# Shaping a minibinder against a fern cyanovirin-N domain protein

The target was a cyanovirin-N domain-containing protein from the fern Ceratopteris richardii. Its site combined a largely hydrophobic N-terminal helix, the loop after it and a patch near the C-terminus. The binder had 72 residues and three helices. Every structure and binding outcome described here was computed, not measured.

Target sequence: MASISKAAFYILIISMVNLSTHANAECLFVGGNFSHSCRNIRLLPDRMHLEATCGTPPNTSQLYLNEKVANGNSVLRCKQCFGFMHLIEKKCEFSQSCSDIQLHGTVLSATCINNNHQPVRSSVDLDDCVMNNRGFLDWVC

Starting binder, the first lead: QSLAAQLNDSDFERILRGIMKKGNLSPDQAVDKFEEILQVIARFNLGGISAREASRIWIKFKSWFRRWKASQ

## The binder's helices and the hydrophobic face

The first variant carried Ser55→Met in helix 3, where serine touched target Phe29 and hydrogen-bonded to the Val30 backbone. With methionine present, the predicted hold on the target stayed about the same, and the lead was kept. Met55 found no stable partner, suggesting that the serine's contacts were dispensable.

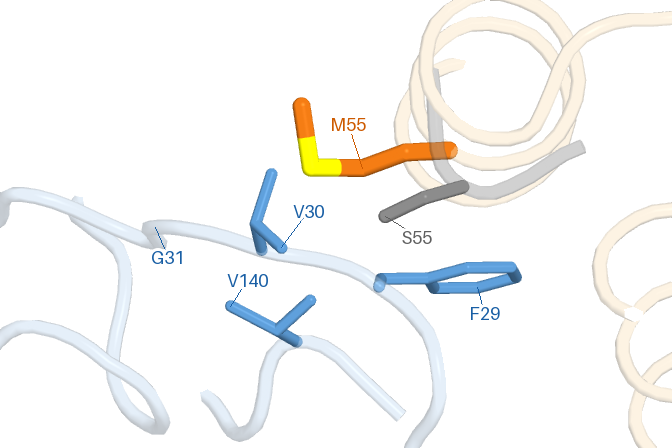
Ser55→Met near target Phe29, Val30, Gly31 and Val140, with the old side chain gray, the new one orange and target residues blue. Here and below, any dashes link polar atoms that lie close in one sampled model; some don't hold up in repeat predictions, and the text doesn't count them.

Gln6→His, Leu38→Tyr, Arg43→Lys and Ser50→Tyr came together. Gln6 had touched target Lys6, Leu38 Phe9 and Phe29, and Arg43 Leu28, while Ser50 had no steady partner. The set greatly weakened predicted binding and was dropped. The binder shifted, with His6 making a backbone hydrogen bond to target Lys6 and Tyr50 reaching Met1. Positions 38 and 43 lost their contacts, a plausible cost, though no replacement could be singled out.

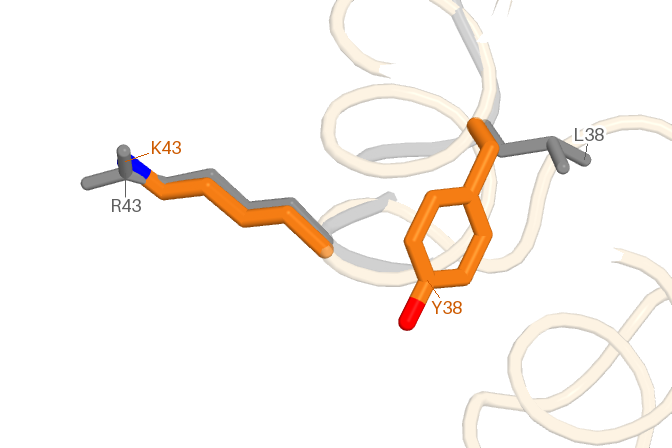
Leu38→Tyr and Arg43→Lys, with the old binder overlaid on the new pose and no target residue near enough to draw.

Ile15→Leu altered a helix 1 residue resting on target Phe9. Taken alone, it was predicted to bind about as tightly as the current lead and was not adopted. Leucine reached Tyr10 and Ile13 as well, but either hydrophobic shape apparently served.

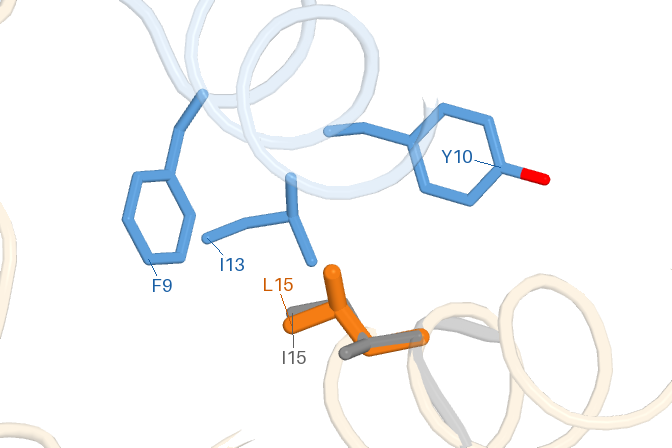
Ile15→Leu by target Phe9, Tyr10 and Ile13, with the old binder overlaid on the new pose.

Leu38→Met changed the helix 2 residue lying against target Phe9 and Phe29. Introducing it brought no real shift in predicted binding, so leucine stayed. Methionine kept both contacts, as might be expected of a flexible, nonpolar side chain of similar size.

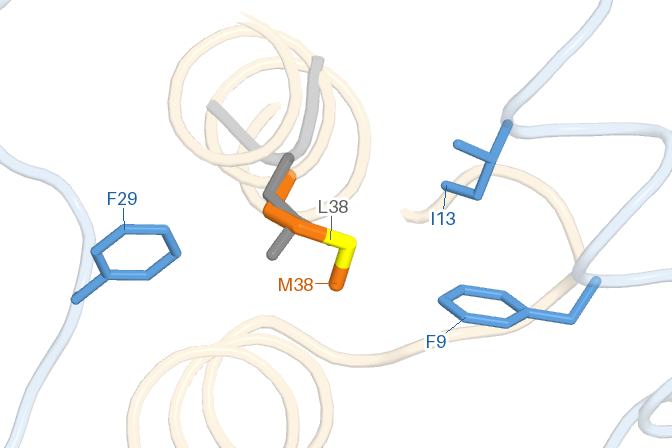
Leu38→Met among target Phe9, Ile13 and Phe29.

The next variant combined Asn8→Leu, Ile19→Glu, Arg43→Phe and Ile59→Phe. Asn8 had grazed target Lys6, Ile19 had touched Ile13 and Val17, Arg43 Leu28, and Ile59 Met131 and Val140. With these present, the predicted hold loosened sharply, and they were discarded. No reliable pose emerged. A charge facing the hydrophobic helix at position 19 was one possible cause among several.

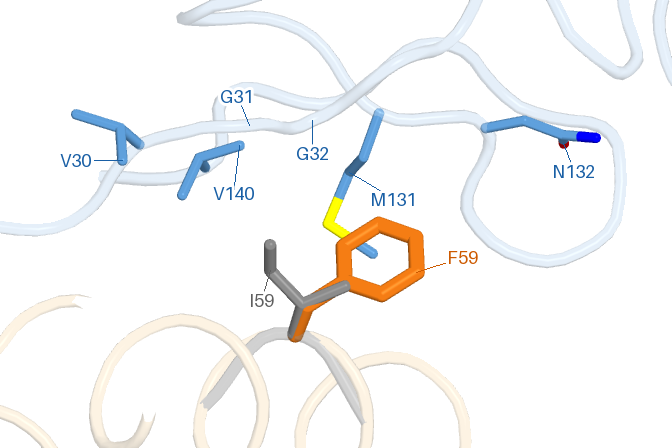
Ile59→Phe overlaid on the earlier design's pose, near target Val30, Gly31, Gly32, Met131, Asn132 and Val140.

Gln39→Tyr replaced a helix 2 residue that touched target Cys27 and Phe29 and hydrogen-bonded to the Leu28 backbone. It left predicted binding essentially unchanged and was not kept. In a shifted pose, tyrosine met Phe82, Phe84, Leu87 and Ile88, perhaps trading one set of contacts for an equivalent one.

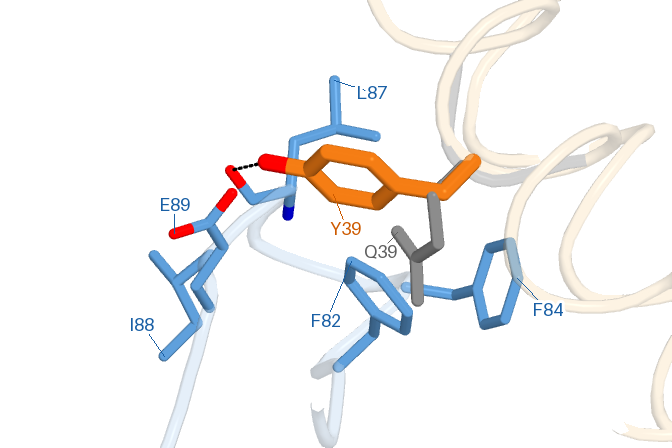
Gln39→Tyr by target Phe82, Phe84, Leu87, Ile88 and Glu89, with the old binder overlaid on the new pose.

Asp11→Ala, Ile19→Leu, Trp58→Asn and Ile59→Tyr followed. Asp11 had formed a salt bridge with target Lys6, and Ile19 lay on Ile13 and Val17. Trp58 had covered Phe29 and Val140, and Ile59 Met131 and Val140. This variant was predicted to bind less tightly than the current lead and was set aside. Leu19 stayed on the target helix, but the binder moved, Asn58 met Phe84, and Ala11 and Tyr59 had no lasting partners. Losing the salt bridge and the packing around Val140 may both have mattered.

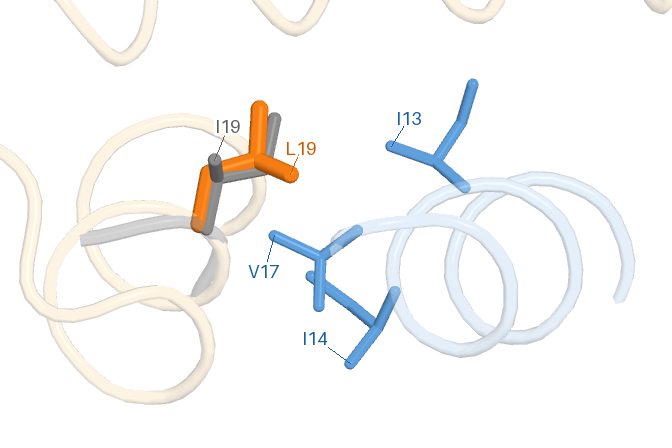
Ile19→Leu against target Ile13, Ile14 and Val17, with the old binder overlaid on the new pose.

## Around target Thr21, Tyr10 and Phe29

Glu36→Arg reversed the charge of a helix 2 residue hydrogen-bonded to target Thr21. Introducing it produced no appreciable shift in predicted binding, and the lead stood. Arginine only brushed Thr21 and Phe82, so the original bond probably contributed little.

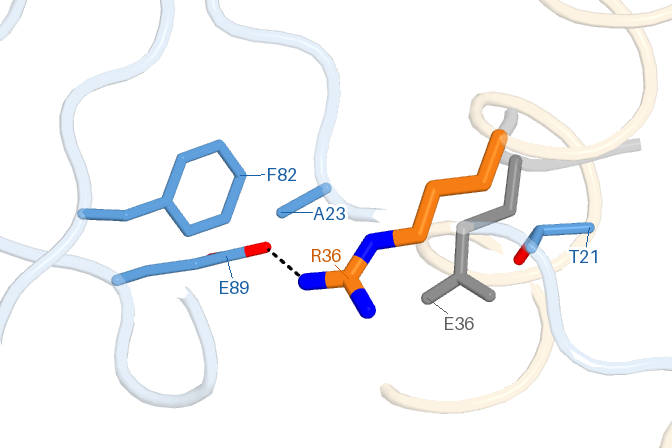
Glu36→Arg near target Thr21, Ala23, Phe82 and Glu89.

Arg14→Phe changed a helix 1 residue leaning on target Tyr10. With phenylalanine there, the modelled hold stayed level, and the replacement was not retained. The ring also lay against Tyr10, apparently offering no more than arginine's long side chain had.

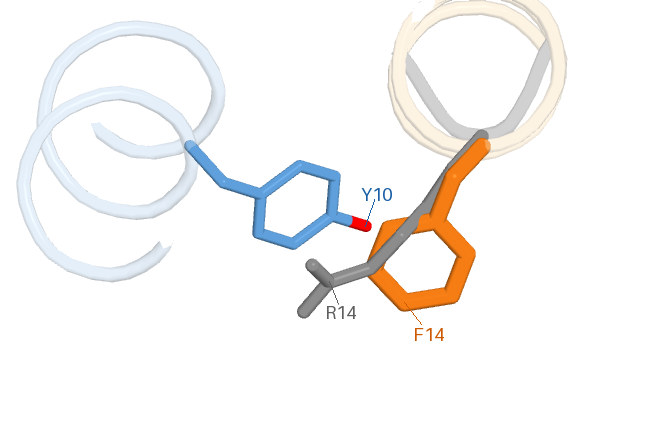
Arg14→Phe beside target Tyr10.

Arg14→Asp, Gly18→Asn, Glu35→Gly and Trp58→Tyr were tried together. Arg14 had rested on target Tyr10, Gly18 had grazed Tyr10 and Ile14, and Glu35 had skimmed Phe29, Gln80 and Cys141. Trp58 had covered Phe29 and Val140, bonding to the latter's backbone. The combination strengthened predicted binding and became the current lead.

Binder Asn18 now hydrogen-bonded to target Tyr10 and packed against it and Ile14, filling space that glycine had left open. Tyr58 kept the aromatic packing and reached Cys141, without the backbone bond, while Asp14 and Gly35 made only glancing contact. The asparagine offered an attractive explanation, but its share was not isolated.

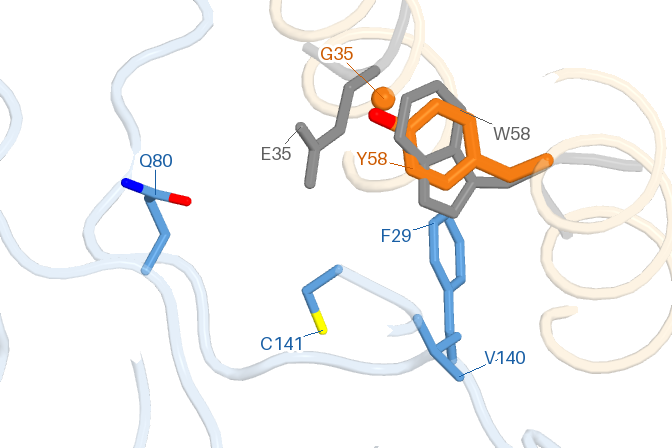
Trp58→Tyr and Glu35→Gly near target Phe29, Gln80, Val140 and Cys141.

## The Leu28 loop and its surroundings

Arg43→Phe was next tried singly, at a helix 2 position touching target Leu28. Taken alone, it was predicted to bind far less tightly than the current lead and was rejected. Phenylalanine still touched Leu28, so the contacts did not explain the loss. Arginine's charge or flexibility may have mattered.

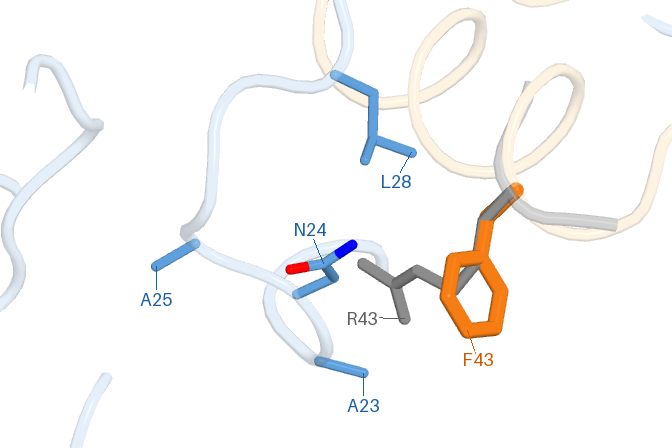
Arg43→Phe near target Ala23, Asn24, Ala25 and Leu28.

Another variant joined Lys33→Arg, Leu46→Lys, Tyr58→Arg and Ile59→Asp. Lys33 had hydrogen-bonded to target Thr21, and Leu46 had brushed Leu12 and Met16. Tyr58 had lain on Phe29, Val140 and Cys141, and Ile59 on Met131 and Val140. Introducing the set brought a steep decline in predicted binding, and it was dropped. In a shifted pose, Arg33 gained bonds to the target backbone and Lys46 touched Met16, but Arg58 moved to Met85 and Leu87 and Asp59 lost contact. Charges probably suited the hydrophobic patch around Val140 poorly.

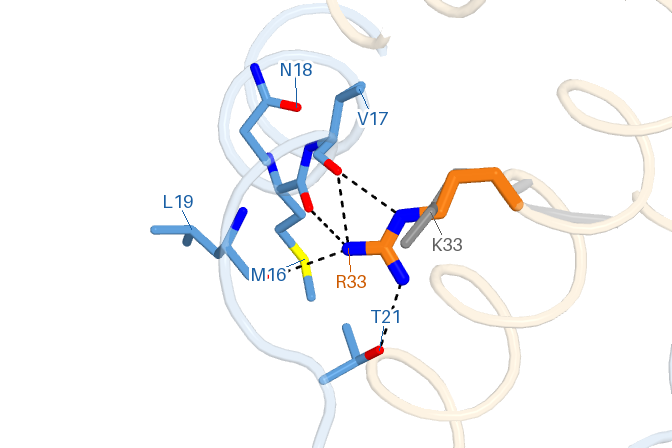
Lys33→Arg by target Met16, Val17, Asn18, Leu19 and Thr21, with the old binder overlaid on the new pose.

## Helix 3 and its neighbors

Arg67→Gln altered a residue pressed against target Arg134, positive charge beside positive charge. With glutamine present, the predicted hold tightened, and this variant became the current lead. Gln67 kept the packing and added a hydrogen bond to Arg134, probably also relieving repulsion.

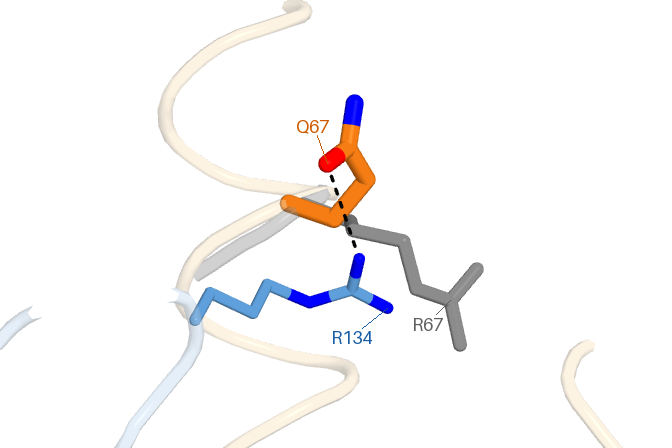
Arg67→Gln beside target Arg134.

Ala51→Tyr enlarged a helix 3 residue that only skimmed target Leu28 and Phe29. It weakened predicted binding, so alanine stayed. Tyrosine did pack against Leu28, leaving the decline unexplained by contacts, although its bulk may have been awkward beside the loop.

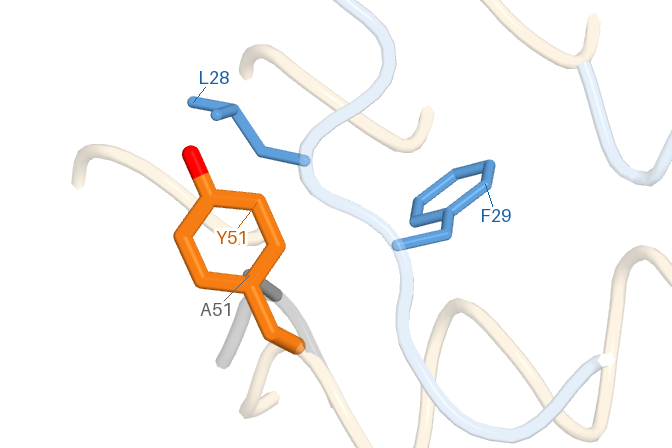
Ala51→Tyr near target Leu28 and Phe29.

Gln67→Glu placed a negative charge where glutamine had hydrogen-bonded to target Arg134. Taken alone, it was predicted to bind less tightly than the current lead and was not adopted. The loss came even though a salt bridge formed. Stripping water from a carboxylate may have cost more than the pairing returned, consistent with neutral glutamine outperforming both charged residues.

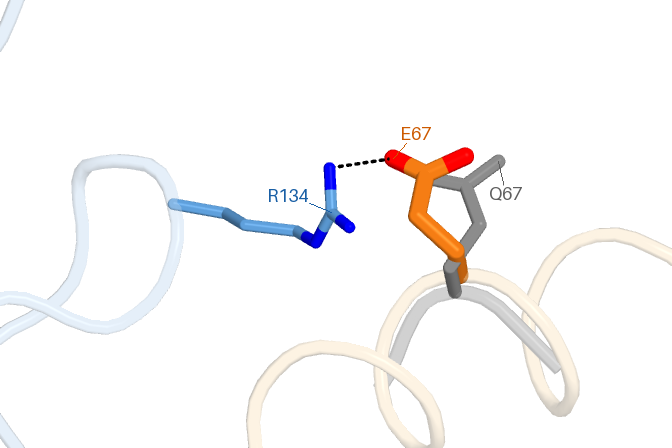
Gln67→Glu beside target Arg134.

Asp14→Arg, Asn18→Gly, Tyr58→Trp and Gln67→Arg restored starting residues, leaving only Gly35 changed. Asp14 had grazed target Tyr10, binder Asn18 had bonded to it, Tyr58 had covered Phe29 and Val140, and Gln67 had bonded to Arg134. Introducing these reversals gave a large decline in predicted binding, and the lead stood. Arg14 regained its packing and Trp58 its backbone bond, but the hydrogen bonds from positions 18 and 67 vanished and the like-charge pair returned. Gly35 by itself seemed unable to sustain the gains.

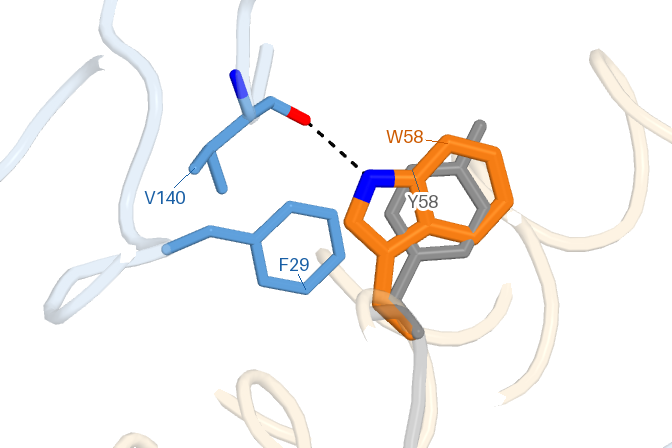
Tyr58→Trp against target Phe29 and Val140.

## The whole interface

The best design carried Arg14→Asp, Gly18→Asn, Glu35→Gly, Trp58→Tyr and Arg67→Gln. It was predicted to bind far better than the starting binder, with a confidently modelled interface.

Final binder: QSLAAQLNDSDFEDILRNIMKKGNLSPDQAVDKFGEILQVIARFNLGGISAREASRIYIKFKSWFRQWKASQ

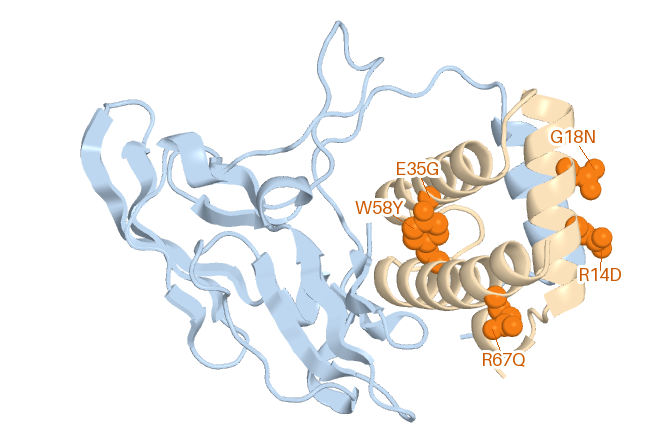
The final complex, with the target pale blue, the binder pale orange and side chains that differ from the start as orange spheres.

The predictions favored broad hydrophobic cover of the target helix, from Phe9 to Val17, supplied by binder Leu3, Leu7, Ile15, Ile19, Phe34, Ile37, Leu38, Val40, Ile41, Ile49 and Ile57. Similar nonpolar side chains were interchangeable at positions 15 and 38. The patch formed by target Phe29, Met131 and Val140 appeared to suit an aromatic residue at binder position 58 and isoleucine at 59, although that evidence came from combined replacements.

Around this core, the favored design paired binder Asp11 with target Lys6, Lys62 with Asp138, and Asn18 with Tyr10. The clearest single gain came from a neutral hydrogen-bonding side chain, Gln67, facing target Arg134. Beside target Leu28, the predictions preferred keeping binder Arg43 and Ala51. They argued against aromatic rings at those two positions, against either charge at 67 and, less directly, against charged residues at 19, 58 and 59.